Researcher: The target is a bacterial GntR-family transcriptional regulator, possibly just one domain of it: MEIVISNSSGKPIYEQIADQLRAAVLAGDLCAGEQLPSIRSLATSLRISAITTKRAYAELEAQGILETVPGKGCFVAGVDPGLLREEQLRRVEAALAQAVTVARTAAIDSQQLHEMLDLILEEEH

The starting binder is a nanobody: QVQLVESGGGLVQAGDSLTLSCAASGRTSIIKTVGWFRQHPGKEREFVASIALVLNLTYYADSVKGRFTISRDDVKNMVYLQMNSLKPEDTAVYYCAAGRGTVIDPDPSYFDYWGQGTQVTVSS

Structure prediction before any mutation:
């Protein structure tokens, strides 16, 4: 994934960074115990202030997404299993909604869509 | 474990461009960051550039910023260092390095795996 900062989004930059990092953690793209960039290095890479980056990390720590270990750095915390499950379900639901939209455009009915899903599931195992 | 192999080094003239490649093999799924370091004769390795693969974050040493670009090809498990406007002081052995954390900081202790190095020589 790539962190995208938008001046037109209506959200403060620190919130945009925090939301994207949280999504990556809850999606499993960033794993528990994984070390993250220092505040200084992330700020330099994104071409933003260290104050903005520190606020994003502080927000994520307050939410239990990140954990600072003094003298070591900032790490992905062990997150609540319920939050992980919710994000996983949301991702599956979004993919299914897109598939339904495409199927309706192609006049693929419910029975055929179920059959297609069954075949995809069987192909994996 | 993880093996890194650099390529693309050579002899060039000042002002020329050169692309270094780093091919990763083995358990490449554990690699979260790739960096380039270089070593001048008689000196310690110095940081050049790094890329965090999950977040697509890049970080450059001041001495190369604007001239060098780090990039990747996830399909081929390749990371590249495009070196433009080369200067004689860029002459060094260039090392590819990989780390298991999403850390782009210039500290070599964050990098667990290292390649054998490739020589870049820039004549005036």
């Amino acid at each position: 994934m790539e962190i995208v900062i938008s001046n037109s989004s209506g959200k403060p930059i620190y919130e945009q960074i925090a939301d994207q990092l949280r999504a990556a953690v809850l999606a499993g793209d960033l794993c528990a115990g994984e070390q993250l960039p220092s505040i200084r290095s992330l700020a330099t890479s994104l071409r933003i202030s260290a104050i903005t980056t520190k606020r994003a990390y502080a927000e994520l720590e307050a939410q239990g997404i990140l954990e600072t270990v003094p003298g070591k750095g900032c790490f992905v915390a062990g997150v609540d299993p319920g939050l992980l499950r919710e994000e996983q379900l949301r991702r599956v639901e979004a993919a299914l909604a897109q598939a339904v939209t495409v199927a309706r455009t192609a006049a693929i009915d419910s029975q055929q869509l179920h059959e297609m899903l069954d075949l995809i599931l069987e192909e994996e195992h | 474990q993880v093996q890194l192999v650099e390529s693309g080094g050579g002899l060039v003239q000042a002002g020329d461009s050169l692309t270094l490649s780093c091919a990763a093999s083995g358990r490449t799924s554990i690699i979260k960051t790739v960096g380039w370091f270089r070593q001048h004769p008689g000196k310690e390795r110095e940081f050049v550039a790094s890329i965090a693969l999950v977040l697509n974050l890049t970080y450059y040493a001041d001495s190369v910023k604007g001239r060098f670009t780090i990039s990747r090809d996830d399909v081929k498990n390749m990371v590249y260092l495009q070196m433009n406007s080369l200067k004689p002081e860029d002459t060094a052995v260039y090392y590819c390095a990989a780390g298991r954390g999403t850390v782009i900081d210039p500290d070599p202790s964050y990098f667990d795996y290292w390649g054998q190095g490739t020589q870049v020589t820039v004549s005036s």

Where does it sit?

Modeller: Its CDR2 lies against the target's N-terminus, Leu21, Asp29, Leu30 and the helix spanning Ser41 to Leu46. CDR3 follows the target loop from Glu34 to Ser38 and reaches Ser41. Numbering is sequential along each chain, with no antibody scheme. All structures and changes in binding here are predictions, not measurements.

Researcher: The starting design is our first incumbent, the best so far. Its Leu57 touches target Leu42 and Leu46, while Asp105 hydrogen-bonds to target Ser38 and Ser41. Is Leu57Val with Asp105Ile beneficial, detrimental or neutral?

Modeller: Detrimental, by prediction, and the variant has no reliable placement on the target. Valine has less reach than leucine, and isoleucine's side chain cannot hydrogen-bond. Either could matter, since the swaps come together.

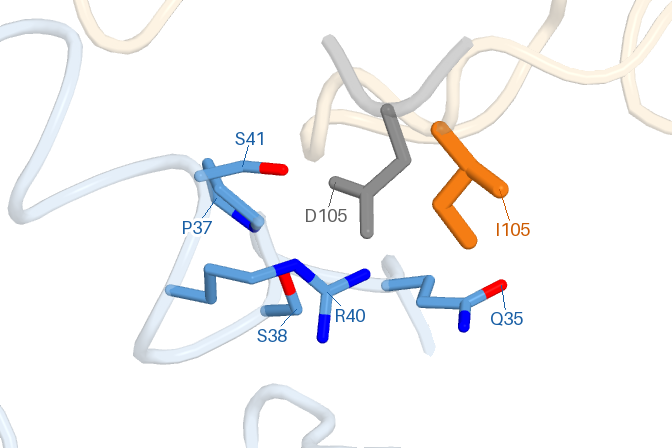
Asp105Ile laid onto the starting pose near target Pro37, Ser38 and Ser41, with the old side chain gray, the new one orange and target residues blue. Each close-up shows one of several predicted models, with close polar atoms joined by dashes; only those that persist from model to model count as bonds in the text.

Researcher: Thr102 in CDR3 hydrogen-bonds to target Glu34, pairs backbones with Gln35 and touches Pro37. Would you keep Thr102Asn or drop it?

Modeller: Keep it as the new incumbent; predicted binding improves greatly. Asparagine retains the hydrogen bonds and adds one to the Gln35 backbone, which its longer amide side chain probably reaches more easily. Binder Lys32 also gains a salt bridge with Glu34. Binder Leu55 trades target Leu21 for Pro37, which positions 102 and 104 no longer touch.

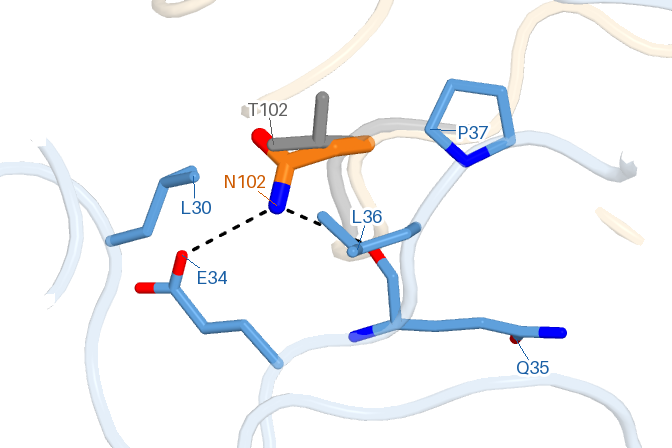
Thr102Asn beside target Glu34, Gln35, Leu36 and Pro37.

Researcher: Binder Asp105 bonds to the Ser38 backbone and to both serine hydroxyls on the target. Does Asp105Asn outperform the incumbent?

Modeller: No, it is predicted to underperform badly, and no trustworthy pose emerges. The shape hardly changes, but the charge goes and an accepting oxygen becomes a donating nitrogen. I infer that these target groups favor a carboxylate.

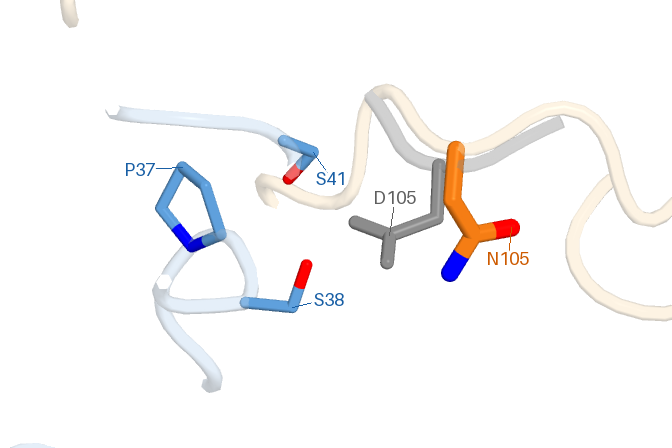
Asp105Asn with target Pro37, Ser38 and Ser41.

Researcher: Leu55 in CDR2 rests against target Met1, Leu30 and Pro37. Predict the effect of Leu55Phe on complex formation.

Modeller: It is predicted to be strongly disfavored. The ring keeps Met1 and reaches target Glu2, Ile3, Leu21 and Ala24, but leaves Leu30 and Pro37. Binder Val54 loses its backbone hydrogen bond to Met1. The extra bulk seems to disturb the fit, despite the new neighbors.

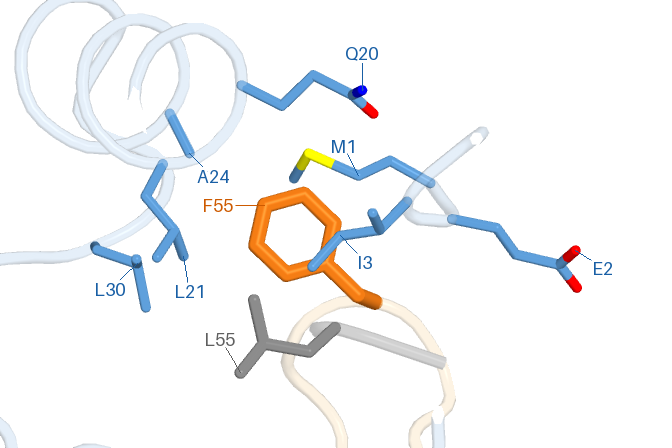
Leu55Phe among target Met1, Glu2, Ile3, Leu21, Ala24 and Leu30.

Researcher: Binder Asn102 hydrogen-bonds to target Glu34 and the Gln35 backbone. What is Asn102Lys likely to do to binding?

Modeller: Likely diminish it sharply, and the modelled placement becomes uncertain. Lysine might seem a natural partner for glutamate, but its long, flexible chain probably cannot reproduce asparagine's close bonds to the loop.

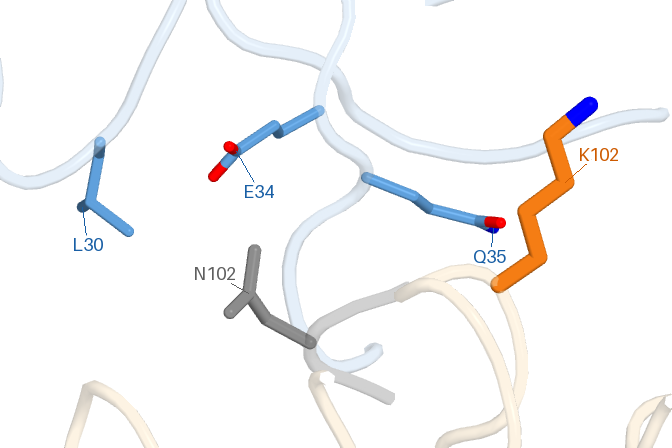
Asn102Lys laid onto the incumbent's pose near target Leu30, Glu34 and Gln35.

Researcher: Back to binder Leu55, against target Met1, Leu30 and Pro37. Is Leu55Gln worth it?

Modeller: Probably not; binding is predicted to fall steeply, with no dependable pose. Glutamine is similar in size but polar. Burying its amide among hydrophobic side chains would likely cost hydrogen bonds to water without replacing them.

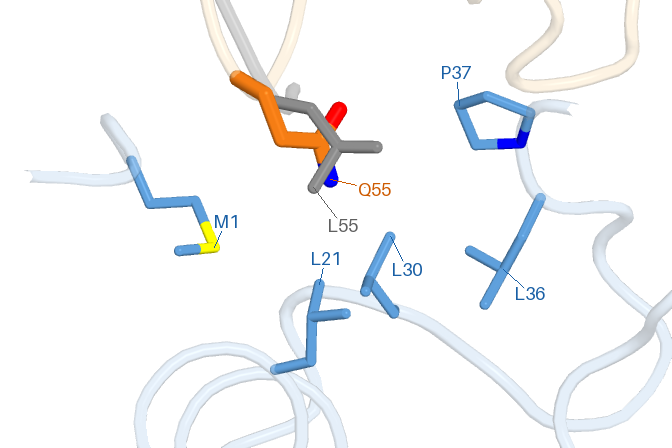
Leu55Gln laid onto the incumbent's pose near target Met1, Leu21, Leu30 and Pro37.

Researcher: Take binder Asp105 again, hydrogen-bonded to target Ser38 and Ser41. Which label fits Asp105Phe: beneficial, detrimental or neutral?

Modeller: Strongly detrimental in the prediction, which settles on no convincing complex. A phenyl ring cannot stand in for those hydrogen bonds. Since even asparagine fares poorly, losing the carboxylate is the simplest shared explanation.

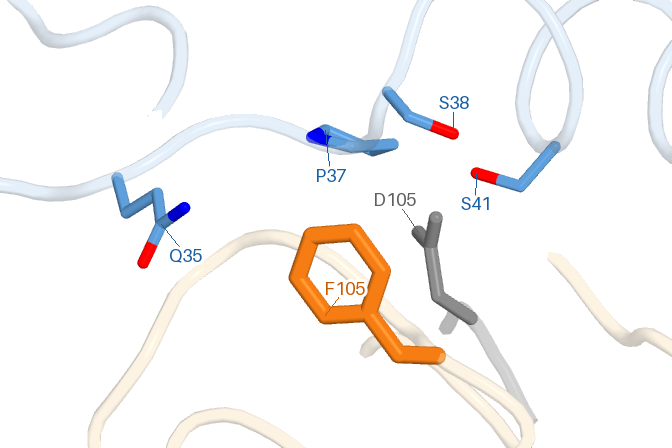
Asp105Phe laid onto the incumbent's pose near target Gln35, Pro37, Ser38 and Ser41.

Researcher: Asn56 in CDR2 touches target Glu2, and Gly101 in CDR3 only grazes target Gln35. Keep or drop Asn56Thr with Gly101Asn?

Modeller: Keep the pair; predicted binding improves, so this becomes the incumbent. Thr56 stays against Glu2 and hydrogen-bonds to the Met1 backbone through both its side chain and its own backbone. Asn101 lies against Gln35 and bonds to its backbone. Binder Leu55 returns from Pro37 to Leu21, and Ile104 regains Pro37. Both swaps plausibly help by engaging exposed target backbone, but neither can be credited alone.

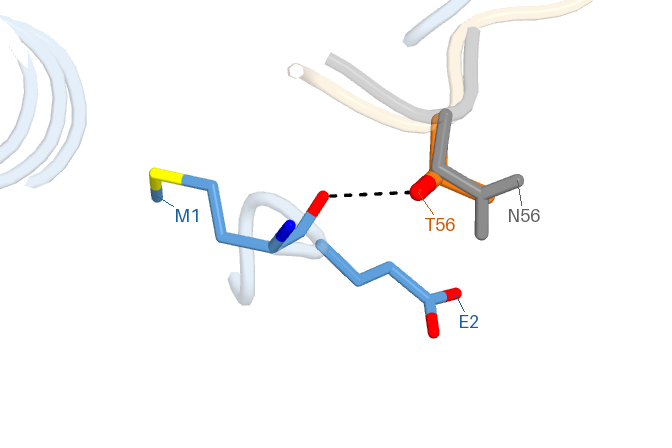
Asn56Thr beside target Met1 and Glu2.

Researcher: In CDR3, Ile104 sits against target Pro37 and Ser41, while Tyr110 brushes target Gln35 and Lys72. Does Ile104Val with Tyr110Leu beat the incumbent?

Modeller: No, it is predicted to underperform. Val104 keeps Ser41 but loses Pro37, and Leu110 makes no lasting contact with the target. Both side chains shrink, so lost packing is a reasonable guess, though this variant cannot divide the blame.

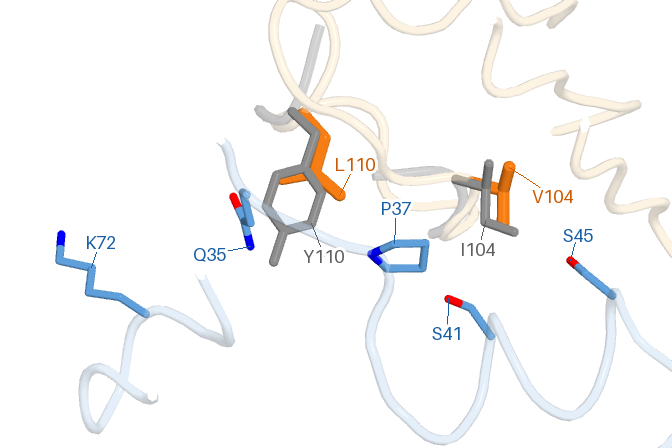
Ile104Val and Tyr110Leu with target Gln35, Pro37, Ser41 and Lys72.

Researcher: Binder Leu55 now touches target Met1, Leu21 and Leu30, and Ile104 still touches Pro37 and Ser41. How would Leu55Asn with Ile104Val affect complex formation?

Modeller: It is predicted to be heavily disfavored, leaving the binder's position unresolved. Asparagine brings an amide to the same hydrophobic patch as glutamine did. That makes it a suspect, but the valine may contribute too.

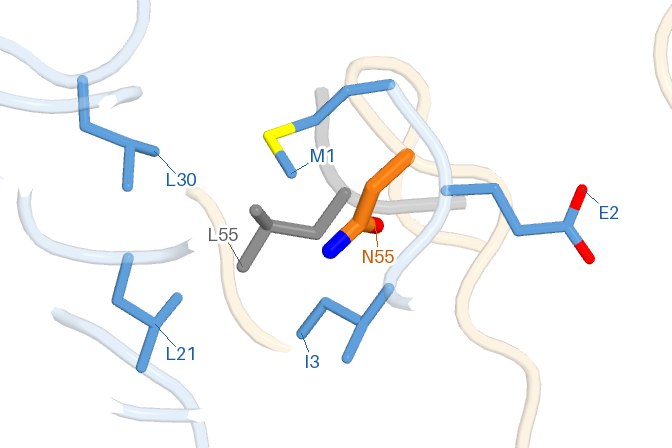
Leu55Asn laid onto the incumbent's pose near target Met1, Leu21 and Leu30.

Researcher: Leu57 in CDR2 lies along the target helix at Leu42, Ser45 and Leu46. What is Leu57Phe likely to do?

Modeller: Likely weaken binding a great deal, and the predicted pose is unreliable. Phenylalanine is still hydrophobic, so shape is the probable issue: a broad, rigid ring may not nestle between the target's leucines.

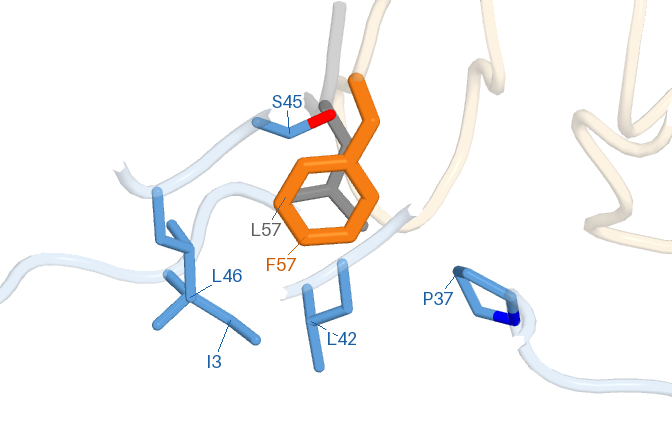
Leu57Phe with target Leu42, Ser45 and Leu46.

Researcher: Ala52 in CDR2 has no persistent contact with the target. Is Ala52Val worth making?

Modeller: Probably not; a large drop in binding is predicted, with no credible pose. Target contacts don't explain this. A branched side chain might crowd the nanobody's own structure and shift CDR2, but that is conjecture.

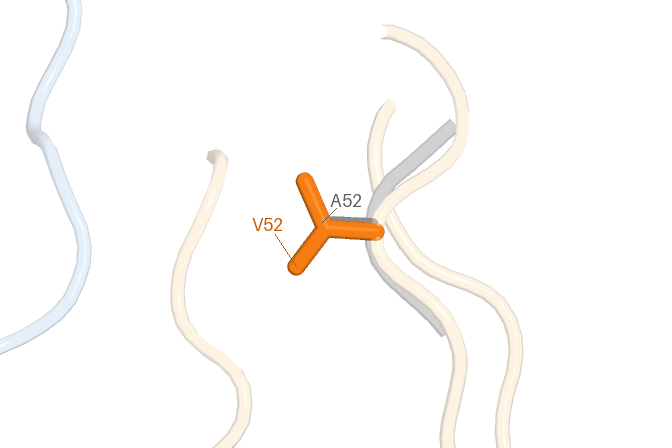
Ala52Val, with no target residue close enough to be drawn.

Researcher: Binder Leu55 contacts target Met1, Leu21 and Leu30, and Asn101 bonds to the target's Gln35 backbone. Is Leu55Arg with Asn101Ala beneficial, detrimental or neutral?

Modeller: Severely detrimental, as modelled, and the binder finds no well-defined position. Arginine brings bulk and charge to a hydrophobic patch, while alanine cannot make asparagine's side-chain bond. Either or both could be responsible.

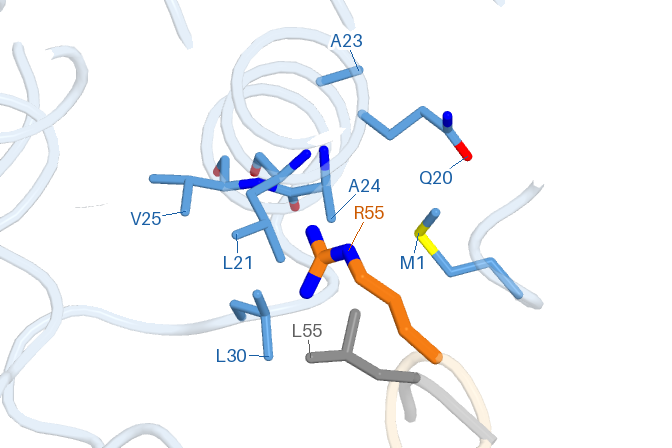
Leu55Arg laid onto the incumbent's pose near target Met1, Leu21, Ala24 and Leu30.

Researcher: Binder Ile104 covers target Pro37 and Ser41. Would you keep Ile104Val on its own?

Modeller: Drop it; predicted binding suffers. Valine again holds Ser41 and loses Pro37, suggesting that isoleucine's extra carbon supplies the reach to the proline ring. This swap could therefore account for the earlier decline alongside Tyr110Leu.

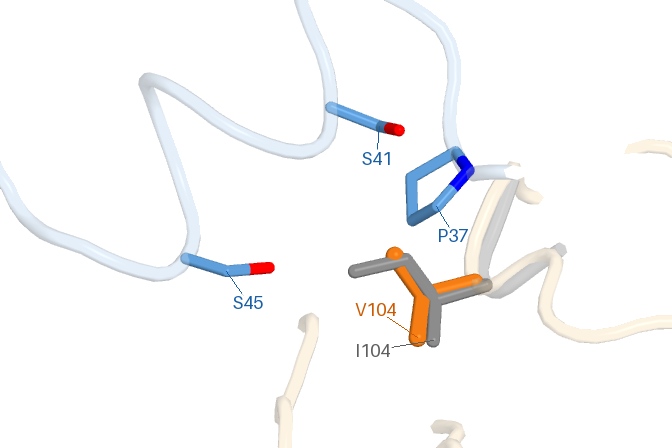
Ile104Val with target Pro37, Ser41 and Ser45.

Researcher: Binder Asn102 hydrogen-bonds to target Glu34 and the Gln35 backbone, and now touches Leu36 too. Is it fair to say Asn102His outperforms the incumbent?

Modeller: Yes, it is predicted to, and it takes over. Histidine keeps the Glu34 bond and the backbone pairing with Gln35, and its ring lies against Leu30, Glu34 and Leu36. The side-chain bond to Gln35 goes, as does the backbone pairing between binder Thr56 and target Met1. Apparently the added packing outweighs those losses, with a compact polar ring offering a fit that lysine cannot.

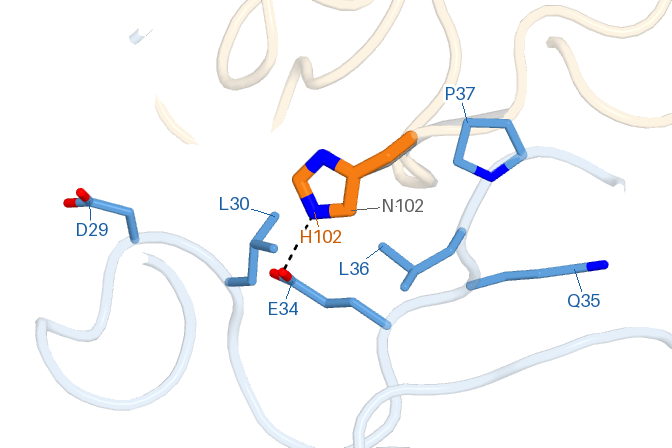
Asn102His among target Leu30, Glu34, Gln35 and Leu36.

Researcher: Phe111 in CDR3 makes no sustained contact with the target. What do you predict for Phe111Tyr?

Modeller: Complex formation is predicted to be essentially unaffected, so the incumbent stays. Tyrosine doesn't engage the target either, and its added hydroxyl presumably has little to offer the interface.

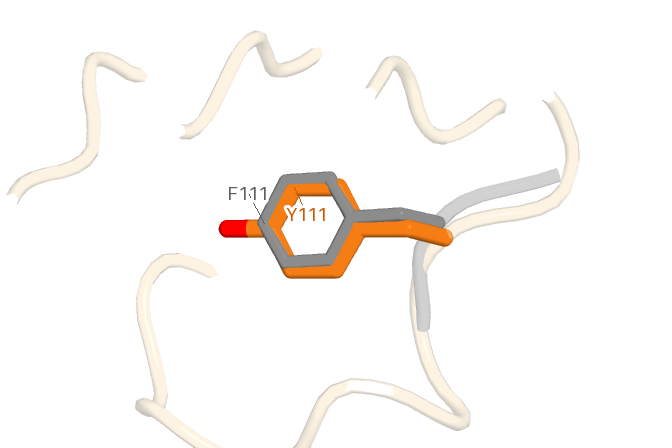
Phe111Tyr, with no target residue near enough to be drawn.

Researcher: Which design comes out best overall?

Modeller: The one carrying Asn56Thr, Gly101Asn and Thr102His, the last reached by way of asparagine. It is predicted to bind far better than the start, with a confidently modelled interface. Its sequence is: QVQLVESGGGLVQAGDSLTLSCAASGRTSIIKTVGWFRQHPGKEREFVASIALVLTLTYYADSVKGRFTISRDDVKNMVYLQMNSLKPEDTAVYYCAAGRNHVIDPDPSYFDYWGQGTQVTVSS

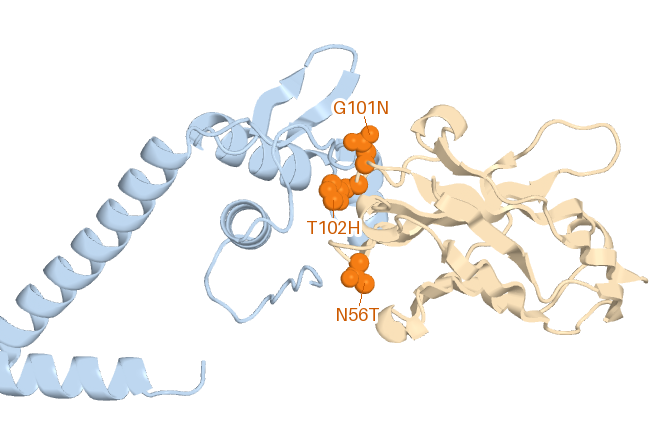
The whole final complex, with the target pale blue, the binder pale orange and the side chains that differ from the start as orange spheres.

Researcher: So what does this target want from a binder?

Modeller: In CDR2, the predictions favor leucine at 55, against target Met1, Leu21 and Leu30, and at 57, against Leu42, Ser45 and Leu46. Around them, binder Val54 and Thr56 bond to the Met1 backbone, while Thr58 and Tyr59 hold the helix.

In CDR3, they favor a compact hydrogen-bonding side chain at 102, ideally histidine, which also packs against target Leu30 and Leu36. Isoleucine at 104 reaches Pro37, and aspartate at 105 engages Ser38 and Ser41. Asn101 bonds to the Gln35 backbone, though its benefit is only seen together with Thr56.

They argue against phenylalanine at either leucine, polar or charged residues at 55, lysine at 102, shortening 104 and losing the carboxylate at 105. Position 52 is best left small, even though it doesn't contact the target.